# Side-chain changes in a minibinder against a Bacillales NADH dehydrogenase

A tyrosine near the end of a target helix marks one edge of this binding site. From it, a largely nonpolar surface runs back along the helix and across neighboring strands and loops. The target is an NADH dehydrogenase from Bacillales, possibly a single domain, and the binder is a 94-residue helical minibinder. All structures and binding outcomes here are predictions, with no affinity measurements behind them.

Target sequence: MAKKKFVYFVSLSSNVPYVLKKALKSAEEENEISIFFDLDGARVLDKRYLKIMERTHNIDLQKMMQQALDKGIKFFGCQMNVLIADGLELVEGAELSGVATFLETAYQADAVLTY

Starting binder: DFLEILEELEEALEEIEGADDFEIVRKLVVFMARLAALMKKVPDNDPDLFKRFFKQIVQAFKANDDDRNDDNFRKVVRELLRLFRELKREVREQ

The predicted pose of the binder on its target:
């Protein structure tokens, strides 16, 4: 069974639950998954933002993100966007990355999916 | 058609070059995602040529990743335009 590499690019935080659901299903098929969060989508990597979301309307998001990390899905935050928002508390297990890392990862992947 | 895809990407970069300061970062990020997606659909007529230019594209972004300067995004767009125009010329010469 051939293992595939998929890269997800998420720029809207409202799309993150949908992307996580798709990524988790794909990881169950033994695919290698990386998710790059940029623009508005990068907000979900800030612990303080997740705390606000938990209080207001989506406590399942934090659980889905932890499930994804437990399955070996890699989370990358856009360095350009995250660094502009000083004082961010990055989710444990997530990494900061730049555009070059995204492009290199996407070049080696079997598919790139944008949301 | 590879040349047609390159022309579409060049047109997108020219639009980004004309963008105001508030929009240029967002448009450049969208361009990066579009570039990555379109590259998976490009026929491999000359994979070595594109691989060489892809490295140059990555290098242009890498220089900017280490120097967070609000004025540098326009320099990245200009460098990308130069690289894409050069790539188009080399594709036509084949």
């Amino acid at each position: 069974m051939a293992k595939k590499k998929f890269v997800y690019f998420v720029s809207l935080s409202s799309n993150v639950p949908y992307v996580l659901k798709k990524a988790l299903k794909s990881a169950e098929e033994e695919n290698e998954i990386s998710i790059f969060f940029d623009l508005d989508g990068a907000r979900v990597l800030d612990k303080r933002y997740l705390k606000i979301m938990e209080r207001t309307h989506n406590i399942d998001l934090q659980k889905m993100m932890q499930q994804a990390l437990d399955k070996g899905i890699k989370f990358f935050g856009c360095q350009m966007n995250v660094l502009i928002a000083d004082g961010l508390e990055l989710v444990e297990g997530a990494e900061l990355s730049g555009v070059a890392t995204f492009l290199e990862t996407a070049y080696q992947a079997d598919a790139v999916l944008t949301y | 058609d590879f040349l047609e895809i390159l022309e579409e990407l060049e047109e997108a970069l020219e639009e980004i070059e004309g963008a105001d300061d508030f929009e240029i970062v967002r448009k450049l990020v969208v361009f990066m995602a579009r570039l990555a997606a379109l590259m998976k659909k490009v026929p491999d007529n000359d994979p070595d040529l594109f691989k060489r230019f892809f490295k140059q594209i990555v290098q242009a972004f890498k220089a900017n990743d280490d120097d967070r300067n609000d004025d540098n995004f326009r320099k990245v767009v200009r460098e990308l335009l130069r690289l894409f125009r050069e790539l188009k010329r080399e594709v036509r010469e084949q």

Initially, binder helix 2 crosses the target's Phe9, Leu39 and Phe102 and reaches the tyrosine, Tyr107. Binder helix 3 lies along the target helix from Val99 to Tyr107. Each trial alters the template, the best design so far, and is compared with it.

## The face of the target helix and the Phe9 patch

Trial 1, V58D, gives a poorer predicted binder. The binder's Val58 rests against the target's Ala100 and Glu104, whereas the variant has no reliable pose. Aspartate probably suffers from partial burial and from the like charge of Glu104.

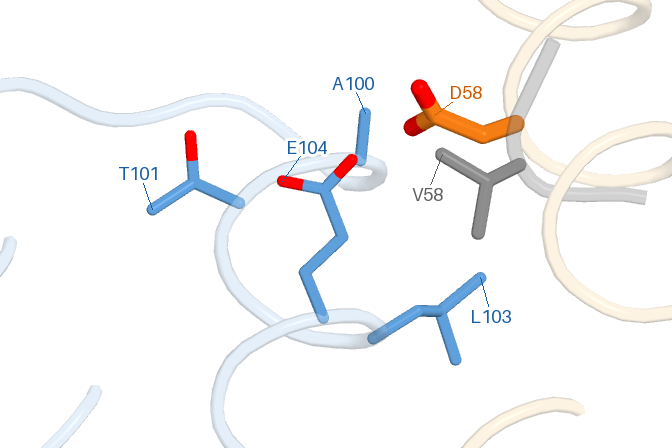
V58D, laid onto the template's pose near target Ala100, Leu103 and Glu104, with the old side chain gray, the new one orange and target residues blue. The close-ups each come from a single predicted structure, whose polar contacts are dashed; only those that persist from model to model count as bonds in the text.

In trial 2, V29Y+K62W, predicted binding is much weaker. In the template, Val29 meets the target's Phe9, Asp38 and Leu39, and Lys62 touches its Ala100. The variant cannot be placed with confidence. Either large ring might crowd the interface, but their effects cannot be separated.

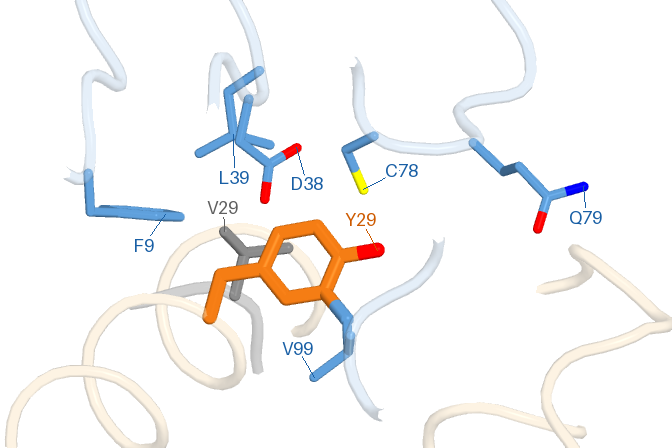
V29Y with target Phe9, Asp38, Leu39 and Val99.

Trial 3, V58H, is disfavored by the calculation. Valine's packing against target Ala100 and Glu104 again gives way to an uncertain pose. Histidine is usually neutral, so the two changes at this position together suggest a need for a compact nonpolar group, beyond simply avoiding negative charge.

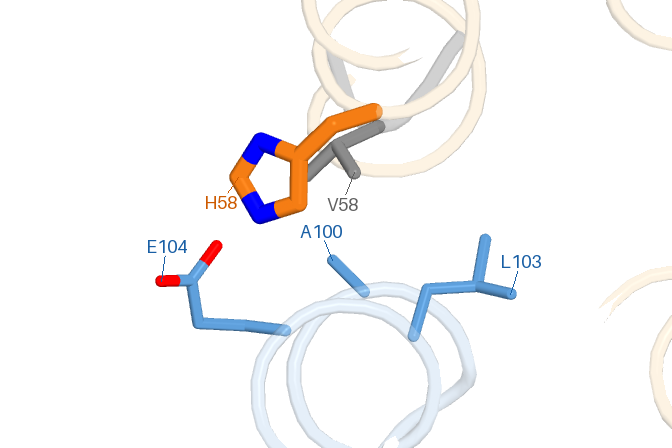
V58H beside target Ala100, Leu103 and Glu104.

Trial 4, M32I, yields a better predicted binder and becomes the template. The binder's methionine contacts only target Val99, while isoleucine also engages Phe102 and Leu103. Its branched, less flexible side chain probably fits this hydrophobic face more closely.

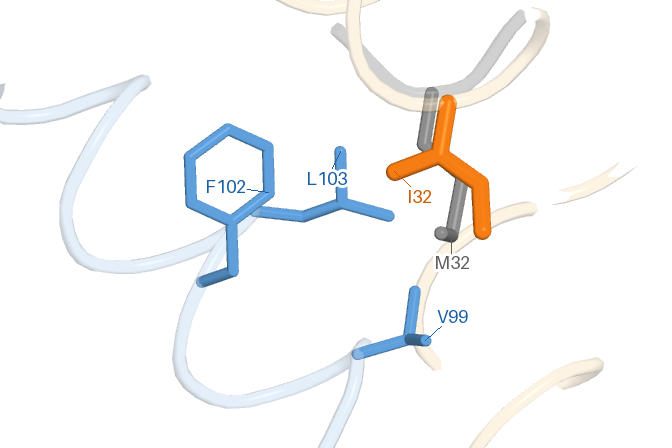
M32I with target Val99, Phe102 and Leu103.

## Around Phe102 and Tyr107

Trial 5, P43K, is favored by the calculation and is carried forward. The binder's proline makes no consistent contact, but lysine lies against target Tyr107 and hydrogen bonds to its backbone. Meanwhile, binder Lys40 loses its hydrogen bonds to the backbone of target Ala106, Tyr107 and Ala109. Lysine plausibly suits the spot because its methylenes can cover the ring while its amine reaches a carbonyl at the helix end. Removing proline may also steady binder helix 2.

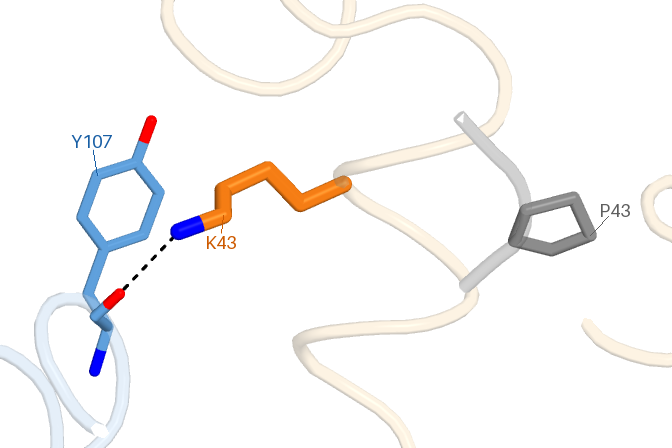
P43K at target Tyr107, with the earlier binder laid onto the new pose.

Trial 6, A36K+K51G, is expected to hurt greatly. The template's Ala36 sits against target Phe102, and its Lys51 only grazes Tyr107. No dependable pose emerges for the variant. Lysine could force bulk and charge into a tight nonpolar space, and glycine could loosen helix 3, but neither is tested alone.

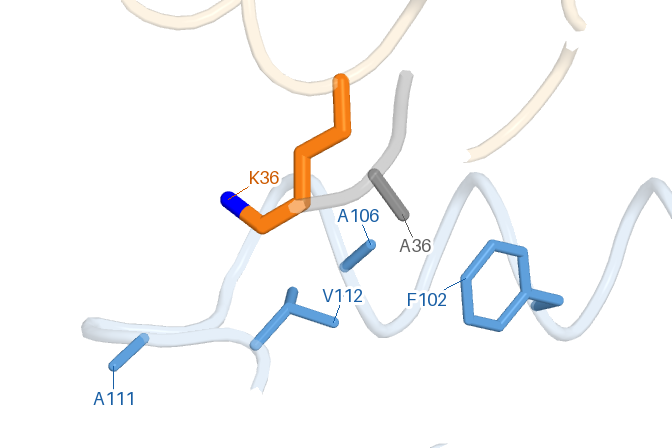
A36K among target Phe102, Ala106 and Val112.

With M39Q, in trial 7, predicted binding is weaker. The binder's Met39 touches target Ala106 and Tyr107, and glutamine retains only the tyrosine. The side chains are similar in length, so the polar amide is the likely drawback.

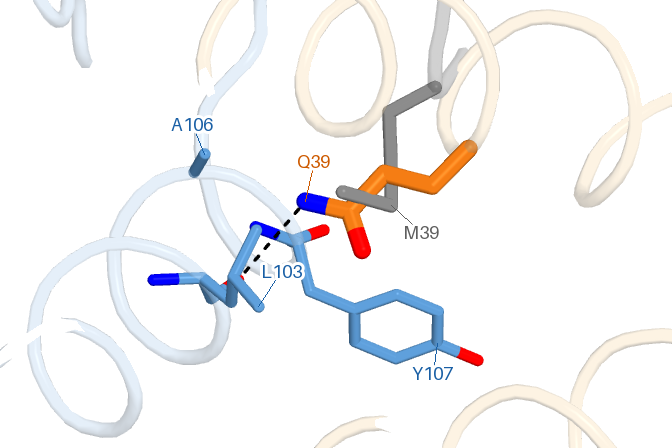
M39Q near target Leu103, Ala106 and Tyr107.

## The outer helix and the tyrosine ring

Trial 8, A12E, leaves predicted binding essentially unchanged, and the template stands. Neither alanine nor glutamate at this position in binder helix 1 makes a lasting contact with the target, which probably explains the indifference.

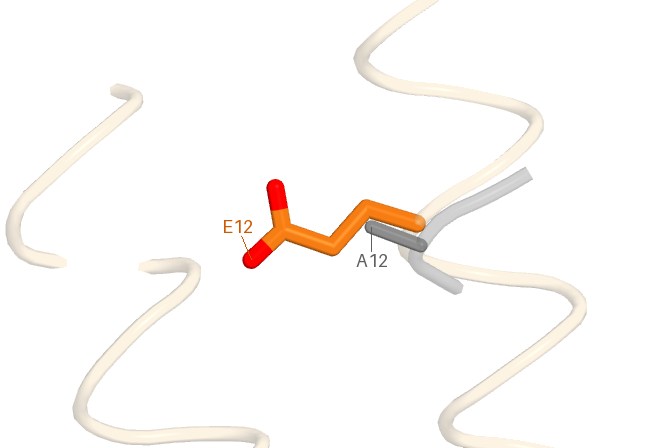
A12E, with no target residue close enough to be drawn.

Trial 9, F50N, produces a much poorer predicted binder. The binder's Phe50 packs against target Tyr107, and asparagine offers it a hydrogen bond instead. Binder Lys40 regains a bond to the backbone of target Ala109, but binder Met39 comes away from Ala106 and Tyr107. The new polar contacts apparently cannot replace the nonpolar cover around the ring.

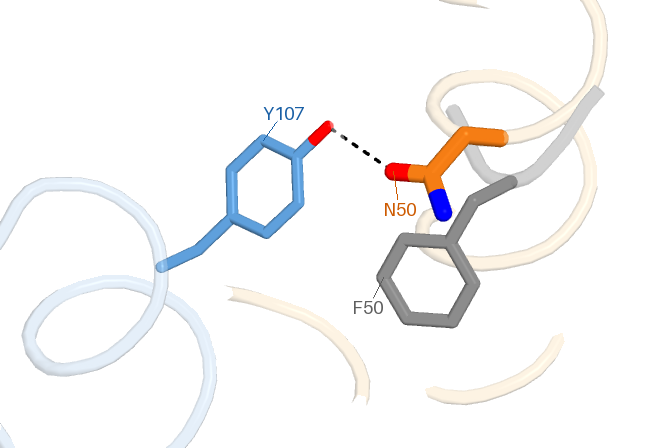
F50N beside target Tyr107.

## The Leu39 loop and the end of the target helix

Trial 10, R26E+V29I, is expected to help and supplies the new template. Binder Arg26 rests on target Leu39, which glutamate merely brushes. Ile29 keeps valine's contacts with target Phe9 and Leu39, though not with Asp38 in this model. Elsewhere, binder Arg68 gains a salt bridge to target Asp38 and a contact with Gln79, while binder Phe73 leaves target Met80. The gain may reflect the slightly larger aliphatic group or the new ion pair, and cannot be assigned to either change.

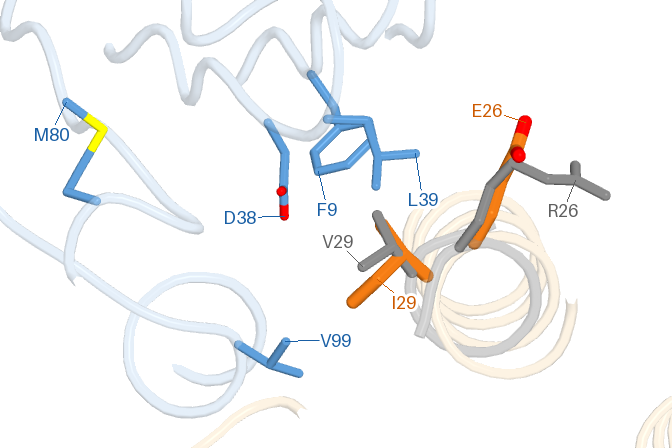
R26E+V29I with target Phe9, Asp38, Leu39 and Met80.

Trial 11, K43Y, weakens predicted binding. The binder's new tyrosine still contacts target Tyr107 but lacks lysine's hydrogen bond to its backbone, and binder Met39 loses touch with Tyr107. Packing alone seems insufficient at this position.

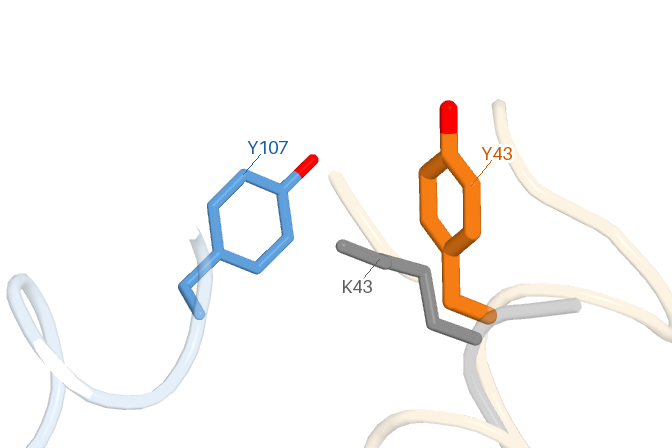
K43Y at target Tyr107.

Trial 12, V30L, strengthens predicted binding and is adopted. The binder's valine scarcely reaches target Leu39, whereas the longer leucine settles against it. Burying more of this nonpolar loop residue is the probable benefit.

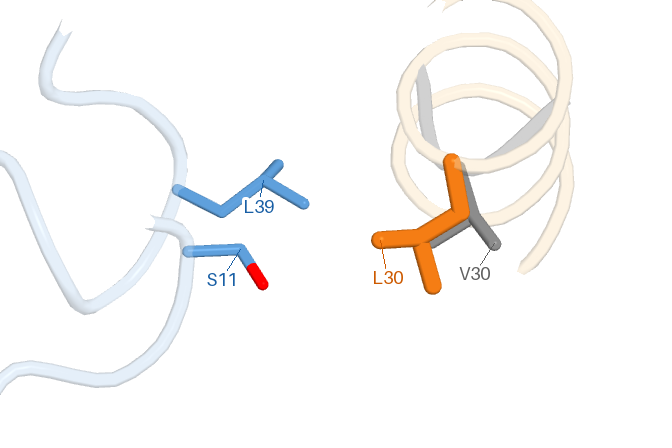
V30L near target Ser11 and Leu39.

Trial 13, K43G, is strongly disfavored by the calculation. Glycine gives up both the packing and the hydrogen bond at target Tyr107. Binder Val58 also parts from target Leu103, and the salt bridge from binder Arg68 to target Asp38 disappears. Renewed contacts of binder Lys40 with target Ala109, and of binder Phe73 with target Met80, do not compensate. Glycine probably costs more than tyrosine because it leaves the ring less covered and supports a helix poorly.

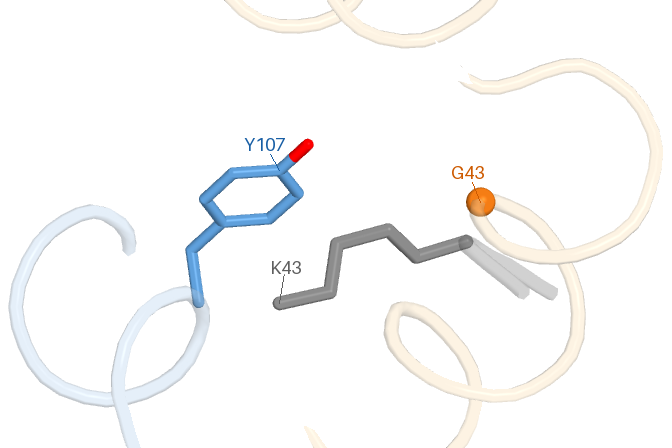
K43G beside target Tyr107.

## The Met80 region and the middle of the interface

Trial 14, D67L, makes a poorer predicted binder. Asp67, in a binder loop, has no stable target contact. Leucine reaches target Met80, as binder Arg68 now does too. However, Arg68 abandons target Asp38 and Gln79, and binder Val58 loses target Leu103. The added hydrophobic contact appears to come at the expense of a more useful arrangement.

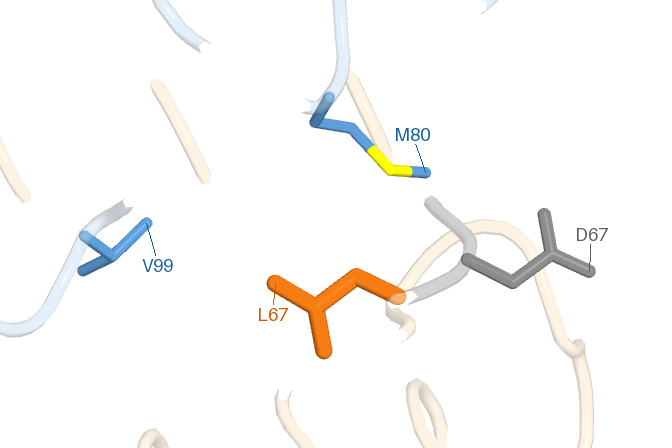
D67L near target Met80 and Val99.

In trial 15, F54Q, predicted binding is far weaker. The binder's Phe54 spans target Leu103, Glu104 and Tyr107, but glutamine reaches only Tyr107. Binder Met39, Lys43 and Val58 lose packing against target Ala106, Tyr107 and Leu103, respectively, while binder Asp65 picks up target Gly98. The phenyl ring probably both covers the target helix and positions its own neighbors.

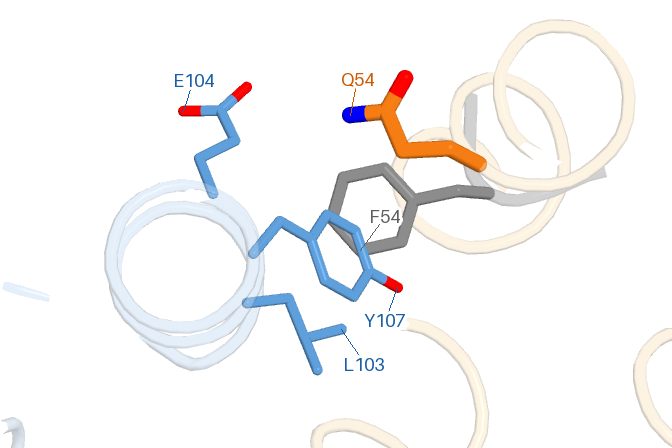
F54Q with target Leu103, Glu104 and Tyr107.

## The Val112 strand

Trial 16, A37Q+K40V, is disfavored by the calculation. Binder Ala37 lightly touches target Val112 and Thr114, whereas glutamine packs against Val112 and hydrogen bonds to its backbone. Lys40 only skims target Asp110, and valine makes similarly faint contacts from Ala106 to Val112. Binder Lys43 gains a hydrogen bond to the backbone of target Ala109. Against these gains, binder Met39 loses target Ala106 and Tyr107 and the Arg68 salt bridge breaks, suggesting that the binder shifts to accommodate the pair.

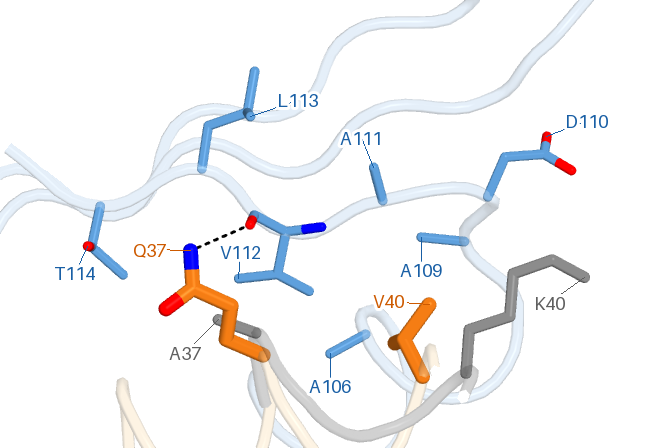
A37Q+K40V near target Ala106, Asp110, Val112 and Thr114.

Trial 17, A37Q alone, is also expected to hurt. Glutamine now rests on target Thr114, and binder Phe73 returns to target Met80, but binder Val58 loses target Leu103 and binder Arg68 again releases target Asp38. The glutamine is therefore unfavorable by itself, perhaps because its bulk displaces helix 2. The contribution of K40V remains unresolved.

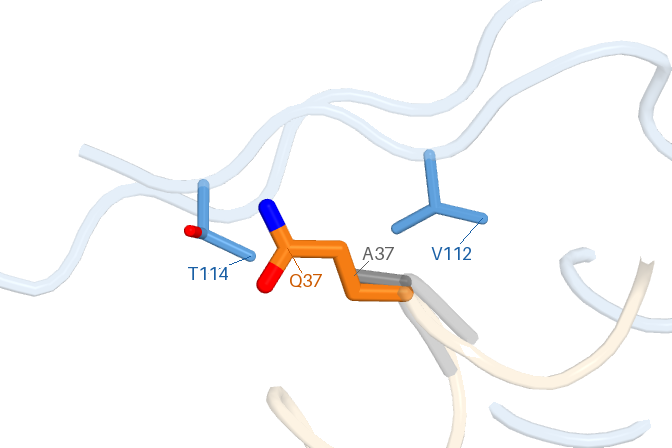
A37Q beside target Val112 and Thr114.

## What the target asks of a binder

The best design is the template from trial 12, which carries R26E+V29I+V30L+M32I+P43K. It is a far better predicted binder than the starting design, and its interface is modelled with confidence.

Final binder: DFLEILEELEEALEEIEGADDFEIVEKLILFIARLAALMKKVKDNDPDLFKRFFKQIVQAFKANDDDRNDDNFRKVVRELLRLFRELKREVREQ

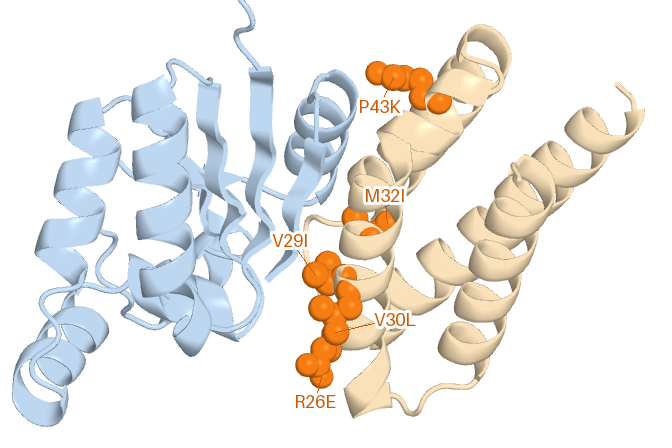
The final complex, with the target pale blue, the binder pale orange and side chains that differ from the start as orange spheres.

The predictions favor close nonpolar coverage of the target helix. Binder Ile32 fits against target Val99, Phe102 and Leu103, with compact Val58 and aromatic Phe61 covering the same helix from the other side. Around target Tyr107, they favor phenylalanines at binder positions 50 and 54, methionine at 39, and a lysine at 43 that both packs and bonds to the backbone.

At the target's Phe9 and Leu39, the favored design has aliphatic Ile29 and Leu30, although only the leucine is tested in isolation. Binder Glu26 also touches Leu39 in the final model, and Ile29 again reaches Asp38. Small alanines occupy binder positions 33, 36 and 37, where helix 2 approaches the target closely. Salt bridges from binder Arg68 to target Asp38 and from binder Lys62 to target Glu104 complete the interface, though neither is tested directly.

The calculations argue against polar replacements at binder positions 39, 50, 54 and 58, glycine or tyrosine at 43, glutamine at 37 and leucine at 67. Paired changes that add bulk at 29 and 62, or lysine at 36 with glycine at 51, also fare badly. A new contact is not enough to improve predicted binding, particularly when it disturbs the packing around target Leu103 and Tyr107 or the ion pair at Asp38.